Design review of a minibinder against the addiction module toxin RelE

The target is the addiction module toxin RelE from Bacteria candidate phyla, possibly a single domain of it: MDLIDCGNDLILSDLKRLKKLKSLKEDLKKYFNYHQNQARNGGNLSCQIATNQGFKICKQRVGTSNPKMSPSEGCRLWFVITQDGYYVKCLLYSAKEEKKFPKRKCFDAVYCKLSEFLDR

The starting binder is: DDDDDDDDYERHFLSNYGLLPESKFKKLLKLFYGKKADRLIKLYEELDIDSVTSEEEAKEKAKKIMEAGKNDEVIKNFGEFVEIVALRRLQ

This is the structural model for those sequences.
């Protein structure tokens, strides 16, 4: 499956909050390529946490190159892949912010961003 | 770091789509299901899911979709989604 990167428009406020992670936009591009490679193998993504009804909800640990951080130290990216291959980044936060983002709040954020995406 | 894969959150997430207006719900189906969406929308309209007024009726209609999709996993899973959405609308 070929993925369509829908860009960063839904996570711009998250990126502003995380501006000290200078390479983060470039790091996210590398993770898109990683997920694209996994999707081409026709299986579930290693970061997939839920699938129902023809779409996938995924949580990826994101390492950064500047400052250099491992995936566990870096960020958490929540994104959705639709059946037609739209790759929609919905929520991004750092490992330091983890306590502010319990799983239920993350799913609610994904719902809100997909609803916003549909209005565009 | 929380890596819990609890399916209860997925059901909650899906139930929220029962709150969408019909036109937006159909856009969601096209986004989620792609080329298969037209068939699913046709089933949704033919069974008159929007007019459901009881939990028993919602489950009956969802069961009809699942039986129609007996040999098609996408249609079967759509029947489960319809049940979740219809039940949320009755609240």
């Amino acid at each position: 499956m070929d993925l369509i990167d829908c860009g960063n428009d839904l996570i711009l406020s998250d990126l502003k909050r995380l501006k000290k992670l200078k390479s983060l936009k470039e790091d996210l591009k590398k993770y898109f390529n990683y997920h694209q490679n996994q999707a081409r193998n026709g299986g579930n993504l290693s970061c997939q946490i839920a699938t129902n009804q023809g779409f996938k909800i995924c949580k990826q640990r994101v390492g950064t190159s500047n400052p250099k951080m491992s995936p566990s130290e870096g960020c958490r990216l929540w994104f959705v892949i639709t059946q037609d291959g739209y790759y929609v980044k919905c929520l991004l936060y750092s490992a330091k912010e983890e306590k502010k983002f319990p799983k239920r709040k993350c799913f609610d954020a994904v719902y809100c961003k997909l609803s916003e995406f549909l209005d565009r | 770091d929380d890596d819990d894969d609890d399916d209860d959150y997925e059901r909650h997430f899906l139930s929220n789509y029962g709150l969408l207006p019909e036109s937006k719900f159909k856009k969601l189906l096209k986004l989620f299901y792609g080329k298969k969406a037209d068939r699913l929308i046709k089933l949704y309209e033919e069974l008159d899911i929007d007019s459901v007024t009881s939990e028993e009726e919602a489950k009956e209609k969802a069961k009809k979709i699942m039986e129609a999709g007996k040999n098609d996993e996408v249609i079967k899973n759509f029947g489960e989604f319809v049940e979740i959405v219809a039940l949320r609308r009755l609240q």

All structures and effects on binding described here are computed predictions, not laboratory measurements.

Round 1 makes two changes in helix 2 of the starting binder, which serves as the first reference. Under K30S and F32W, predicted affinity moves downward, and both are dropped. Binder K30 only grazes target D84, whereas binder F32 rests against target F55 and L114 and shares a backbone hydrogen bond with target Q83. The variant cannot be placed reliably on the target. Tryptophan may be too large for this site, but its effect cannot be separated from that of the serine.

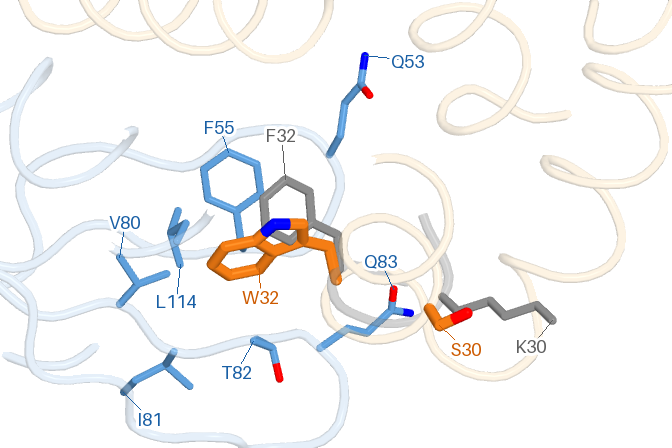
F32W and K30S near target F55, Q83 and L114, with old side chains in gray, new ones in orange and target residues in blue. These views use one predicted model apiece and draw its polar contacts as dashes; some don't hold up in repeat predictions, and the text doesn't count them.

In round 2, with Y9D, the binder is predicted to rank below the reference, so the tyrosine stays. Binder Y9, in helix 1, lies against target K103, R104 and F107. An aspartate might seem a natural partner for the two basic residues, yet no dependable bound structure emerges. One reading is that a short, charged side chain is a poor cover for target F107 and the nonpolar stems of its neighbors.

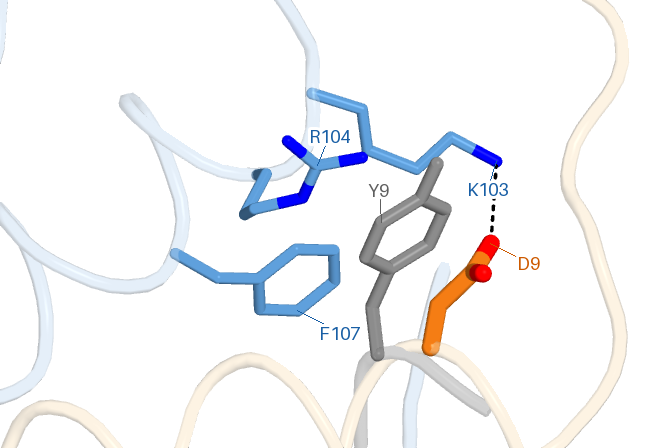
Y9D beside target K103, R104 and F107.

Round 3 has the binder carrying F13W, which underperforms the reference in modelled binding and is set aside. Binder F13 reaches from helix 1 into a hydrophobic patch formed by target F55, I57, F107, V110 and Y111. The variant's placement is uncertain, so its contacts are unknown, but the larger ring is plausibly hard to fit among these residues.

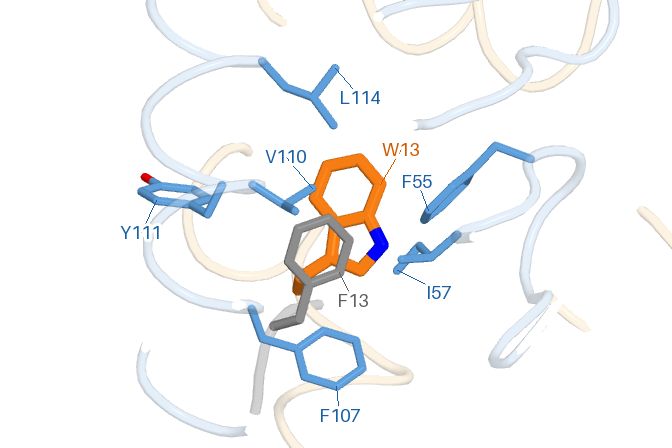
F13W laid onto the earlier design's pose, among target F55, I57, F107, V110, Y111 and L114.

The D6N variant of round 4 is expected to bind about as strongly as the reference, which remains in place. Binder D6, in helix 1, makes only marginal contact with target K103. The asparagine forms a hydrogen bond to that lysine, as does the backbone of binder D2. These bonds bring no clear benefit, perhaps because water serves the lysine about equally well.

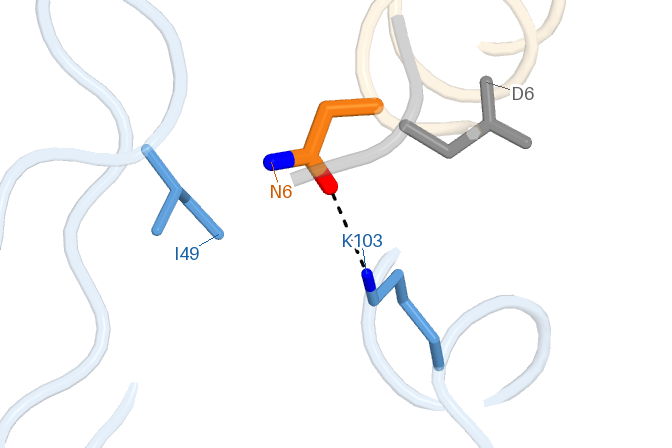
D6N with target I49 and K103.

In round 5, the computed effect of F32M and F81M on binding is neutral, and neither is kept. Binder M32 retains the contact with target F55 and the backbone bond to target Q83, while trading target L114 for Q53. In helix 5, binder M81 settles against target Q53, which the phenylalanine only brushed. Position 32 appears not to require an aromatic ring, although the two changes could be offsetting each other.

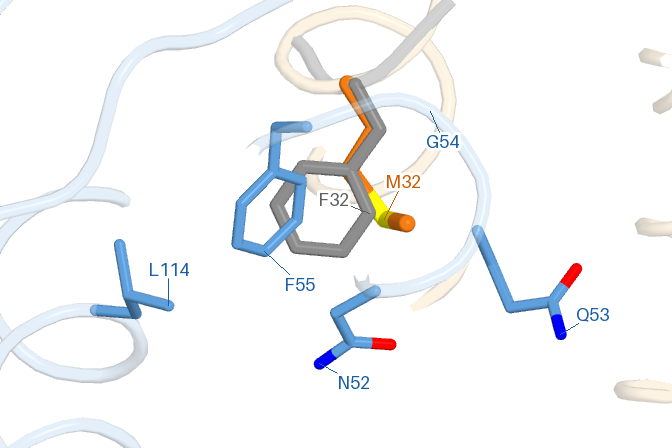
F32M near target Q53, G54, F55 and L114.

Under Y17M, in round 6, the predicted affinity of the binder moves upward, and this variant becomes the reference. Both the old and the new side chain extend from helix 1 to lie against target Y111, so the contacts alone do not explain the gain. A flexible, nonpolar methionine may follow the surface of that ring more closely than a second tyrosine can.

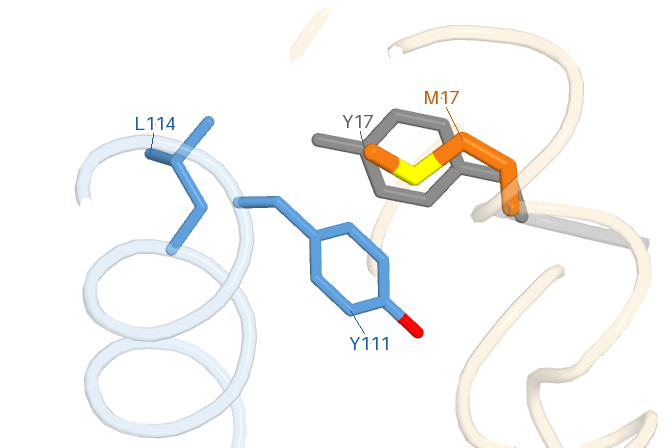
Y17M beside target Y111 and L114.

With L20V and F32S, in round 7, the binder is predicted to rank far below the reference, and the pair is discarded. Binder L20, in the loop between helices 1 and 2, contacts target Y111, while binder F32 covers target F55 and L114. The variant has no trustworthy bound arrangement. Valine shortens one hydrophobic side chain and serine all but removes the other, so lost nonpolar contact is a likely cause, with the share of each unknown.

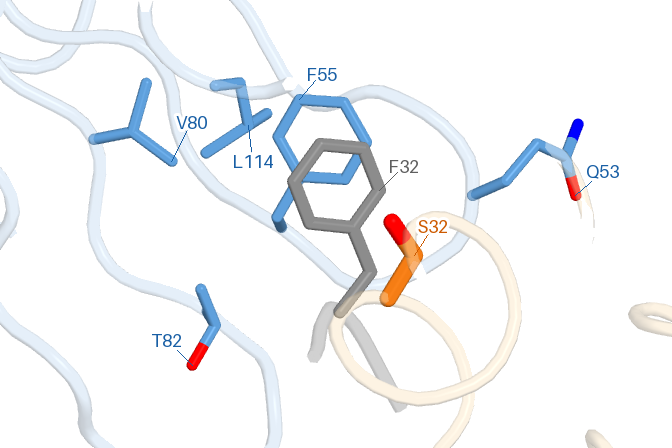
F32S near target Q53, F55, V80, T82 and L114.

In round 8 the binder carries K24A and falls short of the reference in predicted binding, so the lysine is retained. From helix 2, binder K24 forms a salt bridge with target D119, hydrogen bonds to target S115 and lies along target S115 and L118. Alanine keeps only a faint contact with that leucine. Lysine seems suited to this part of the target helix because it offers both a nonpolar stem and a positively charged tip.

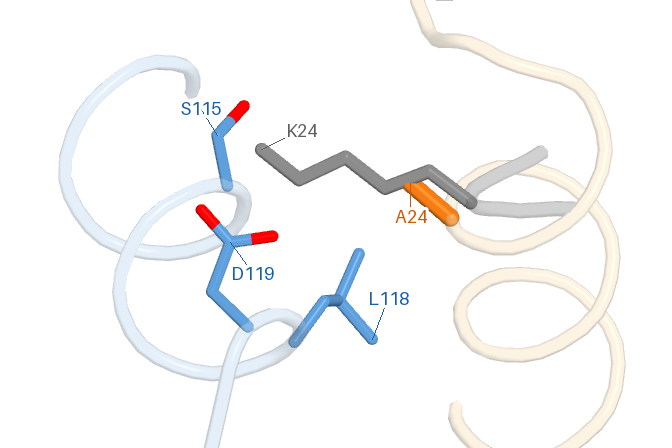
K24A opposite target S115, L118 and D119.

The L20M variant of round 9 is predicted to bind more strongly and takes over as the reference. Binder L20 reaches only target Y111, whereas the methionine spans target Y111, S115 and L118. Hydrogen bonds also appear from binder N16 to target D108 and from binder Y33 to target Q53. The longer, unbranched side chain probably lets the loop cover more of the target helix.

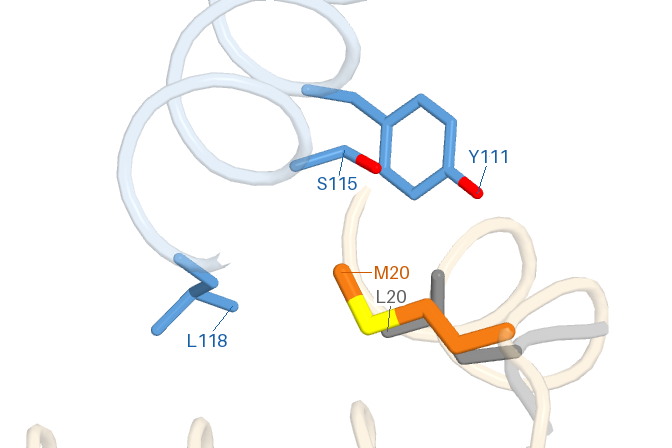
L20M with target Y111, S115 and L118.

In round 10, the modelled effect of H12D and F81N on binding is strongly negative, and the reference stands. Binder H12, in helix 1, leans on target R104 and hydrogen bonds to both it and target D108. Binder F81 rests on target Q53 in this reference. No reliable complex is obtained for the variant. An aspartate could be repelled by target D108, and the asparagine could weaken the helix 5 contact or the binder's own fold, but neither change is tested alone.

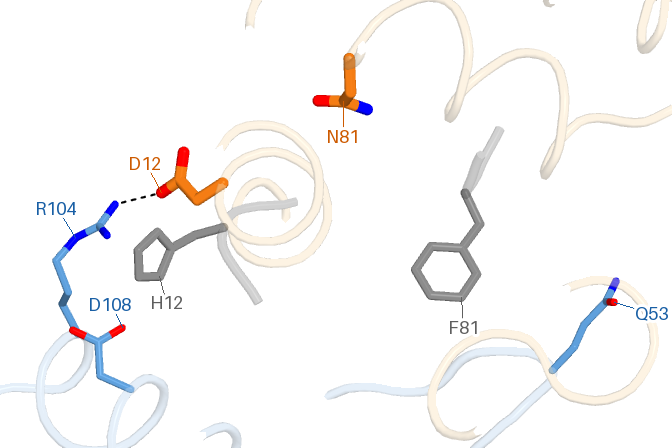
H12D and F81N with target Q53, R104 and D108.

Under D6Q and Y9N, in round 11, computed affinity rises, and both changes enter the reference. Binder D6, which by now forms a salt bridge with target K103, gives way to a glutamine that touches target I49 and hydrogen bonds to its backbone. Binder N9 still meets target K103 and F107 and makes a hydrogen bond to target R104, while binder H12 loses its bond to that arginine. Farther off, binder K24 gains a bond to the backbone of target S115, binder Y33 loses its bond to target Q53, and binder N77 stops resting on target N52.

The credit cannot be divided between the two changes. Still, comparison with round 2 suggests that position 9 can do without its ring more readily than it can accept a negative charge. At position 6, glutamine may have the reach to target I49 that the asparagine of round 4 lacks.

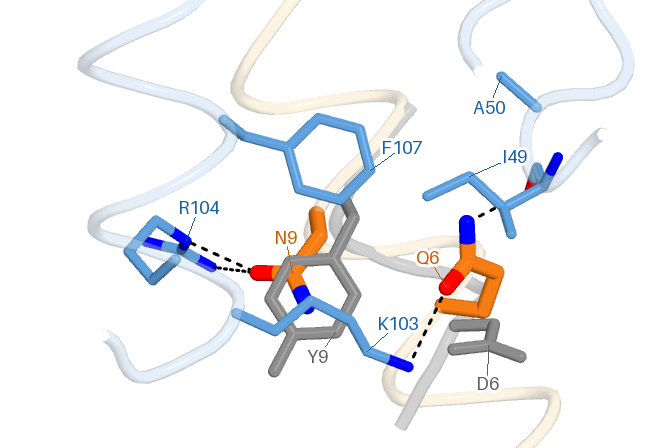
Y9N and D6Q among target I49, A50, K103, R104 and F107.

With D1N, in round 12, the binder is expected to rank alongside the reference, and the change is not adopted. The binder's first residue sits in a terminal loop and has no lasting contact with the target as either aspartate or asparagine. Removing a charge there appears to matter little.

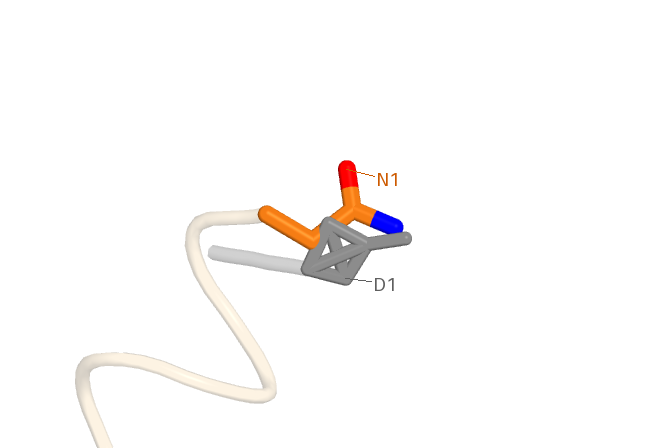
D1N, with no target residue near enough to be drawn.

Round 13 gives a binder carrying M17Q, which is predicted to underperform the reference by a wide margin, so the methionine stays. Binder M17 lies against target Y111, and with glutamine in its place the binder has no well-defined position on the target. The two side chains are similar in length, which points to polarity as the problem. An amide is costly to withdraw from water, and both methionine and tyrosine offer the target ring more nonpolar surface.

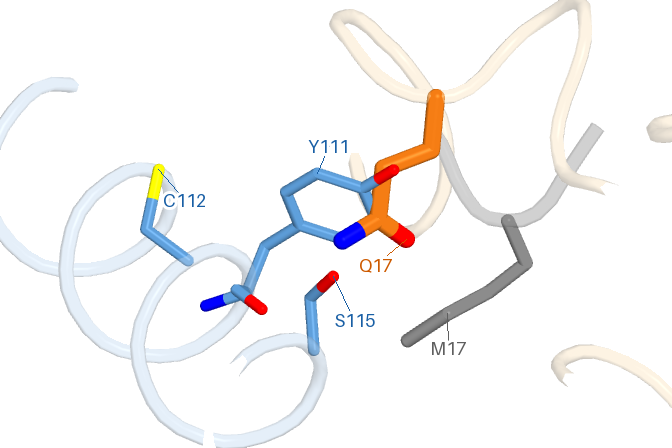
M17Q laid onto the earlier design's pose, near target Y111, C112 and S115.

The D8N variant of round 14 binds about as strongly as the reference in the prediction and is not carried forward. Position 8 in binder helix 1 only skims target R104 with either side chain. The aspartate is presumably too peripheral for its charge to contribute much.

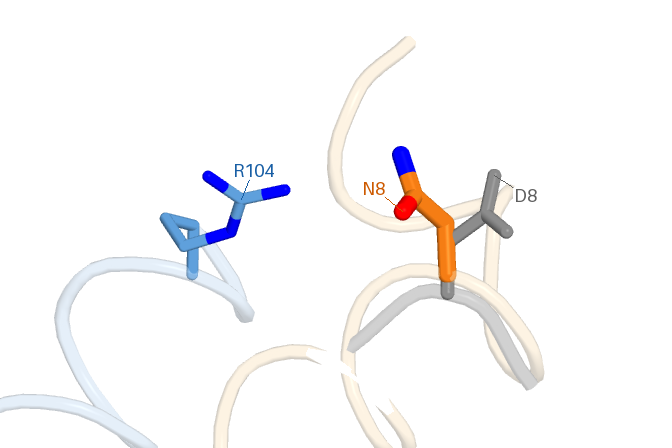
D8N beside target R104.

In round 15, the predicted effect of D1N and F32L on binding is positive, making this variant the reference. Binder N1 still has no stable contact with the target, and D1N alone is neutral on the same background in round 12, so the gain most likely comes from F32L. The leucine keeps the contact with target F55 and the backbone bond to target Q83 but gives up target L114. Meanwhile binder Y33 comes to rest on target F55, binder N77 returns to target N52, and binder M20 loses target L118. A more compact hydrophobic residue may let its neighbors settle closer to the target loop around F55.

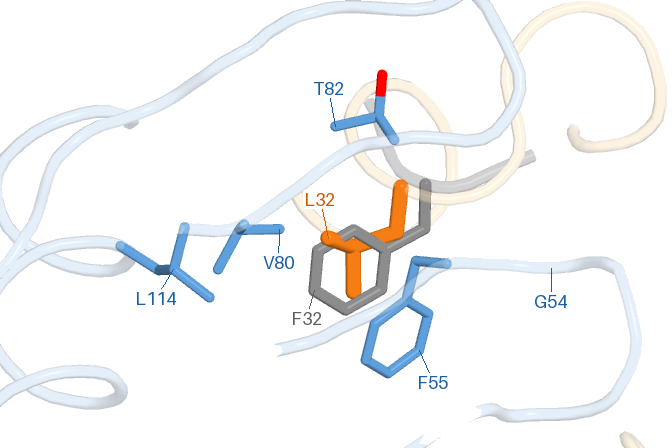
F32L near target G54, F55, V80, T82 and L114.

Under K36R, in round 16, modelled affinity moves downward, and the lysine is kept. This position in binder helix 3 has only a glancing contact with target Q83 before and after the change, and its charge is the same. The contacts do not account for the loss.

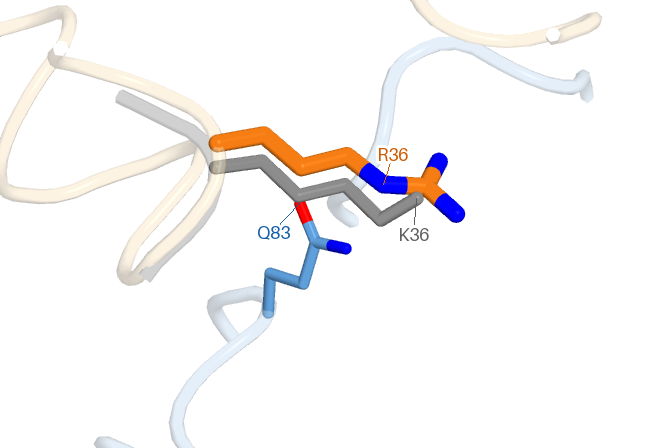
K36R beside target Q83.

Round 17 returns to F13W on the current background, where the binder is predicted to rank below the reference, and the change is again dropped. This time the tryptophan can be placed. It keeps the phenylalanine's contacts with target F55, I57, F107, V110 and Y111, adds target I49 and L114, and hydrogen bonds to the backbone of target F107. Binder L28 also picks up target L114. Touching more of the target need not mean fitting it better, and the bulky ring may crowd the patch or strain the position of helix 1.

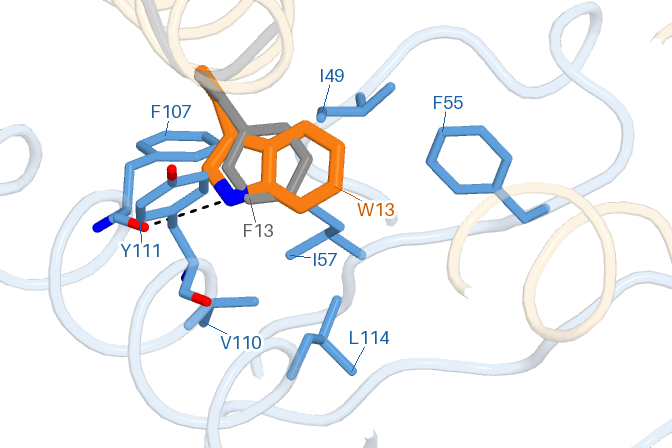
F13W among target I49, F55, I57, F107, V110, Y111 and L114.

In round 18 the binder carries F13L, outperforms the reference in computed binding, and replaces it. Binder L13 holds on to target I57, F107 and Y111 while letting go of target F55 and V110. Elsewhere, binder Q6 regains close contact with target I49, and binder M20 with target L118. Together with both tryptophan results, this suggests that a smaller hydrophobic side chain lets helix 1 and the following loop seat more comfortably.

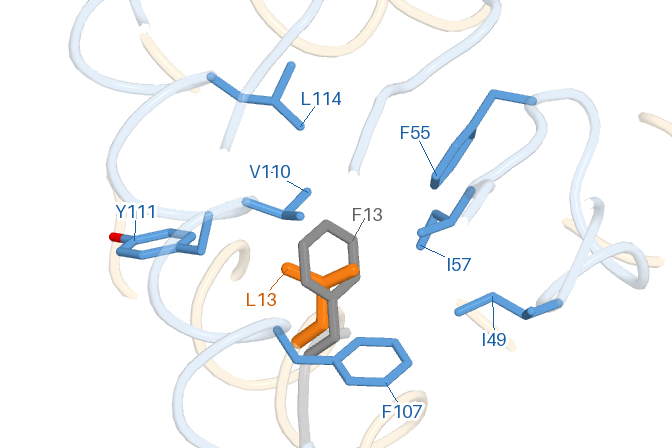
F13L among target I49, F55, I57, F107, V110, Y111 and L114.

The H12Q and N16F variant of round 19 is predicted to bind much less strongly, and neither change is kept. In the reference, binder H12 lies against target R104 and hydrogen bonds to target D108. One helical turn along, binder N16 touches target Y111 and bonds to it through its backbone. The variant cannot be positioned with confidence. Glutamine may fail to reproduce the histidine's interactions, or phenylalanine may crowd a target tyrosine already surrounded by binder L13, M17 and M20. The paired change cannot distinguish these possibilities.

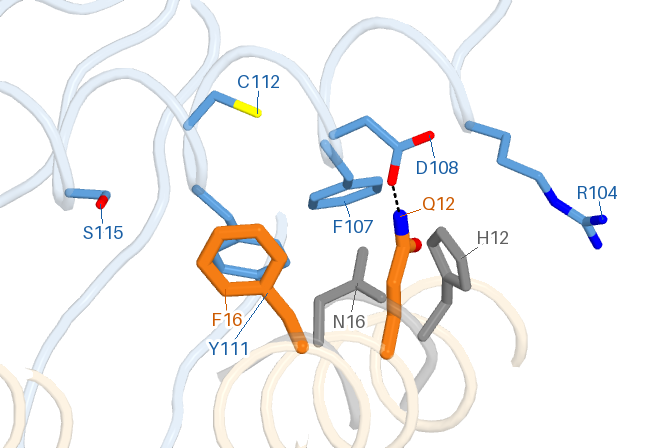
H12Q and N16F near target R104, F107, D108 and Y111.

The best design overall is the reference from round 18, which carries D1N, D6Q, Y9N, F13L, Y17M, L20M and F32L. It is predicted to bind far better than the starting design, and its interface is modelled with confidence. Its sequence is: NDDDDQDDNERHLLSNMGLMPESKFKKLLKLLYGKKADRLIKLYEELDIDSVTSEEEAKEKAKKIMEAGKNDEVIKNFGEFVEIVALRRLQ

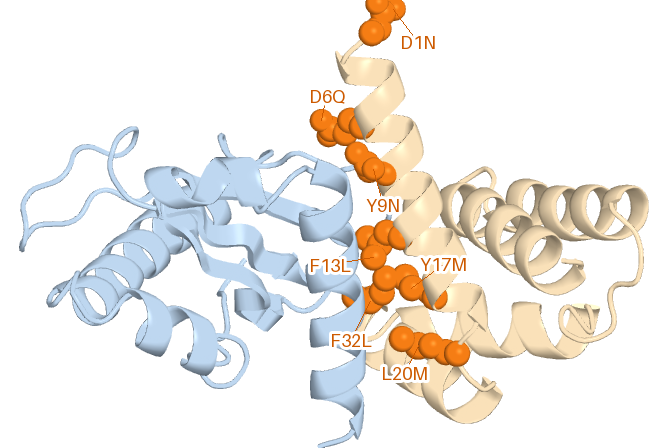
The whole final complex, with the target in pale blue, the binder in pale orange and the side chains that differ from the start as orange spheres.

Against this target, the predictions favor medium-sized, nonaromatic hydrophobic side chains over the surface that includes target F55, I57, F107, Y111 and L118. Leucine does best of the residues tried at binder position 13 and, most likely, at position 32, whose backbone also pairs with target Q83. Methionine is preferred at binder positions 17 and 20, where it covers target Y111 and, from position 20, extends toward target S115 and L118. Binder L28 and L31 continue this hydrophobic face over target L118, though neither is varied.

Around that core, the predictions favor specific polar partners. Binder position 24 is well served by a lysine that reaches target S115 and D119. Glutamine at binder position 6 and asparagine at position 9 are favored as a pair, bonding to the backbone of target I49 and to target R104 respectively. Binder H12, facing target R104 and D108, and binder N16, facing target Y111, are worth retaining, although the evidence for both comes only from paired changes.

The predictions argue against tryptophan at binder position 13, glutamine at 17, aspartate at 9, alanine at 24 and, for no evident reason, arginine at 36. Less certainly, since each comes with a second change, they disfavor tryptophan or serine at 32, valine at 20, aspartate or glutamine at 12 and phenylalanine at 16. Swapping aspartate for asparagine at binder position 1, 6 or 8 does little alone. The modelled interface responds best to hydrophobic side chains that fit without excess bulk, flanked by polar groups that reach a definite partner.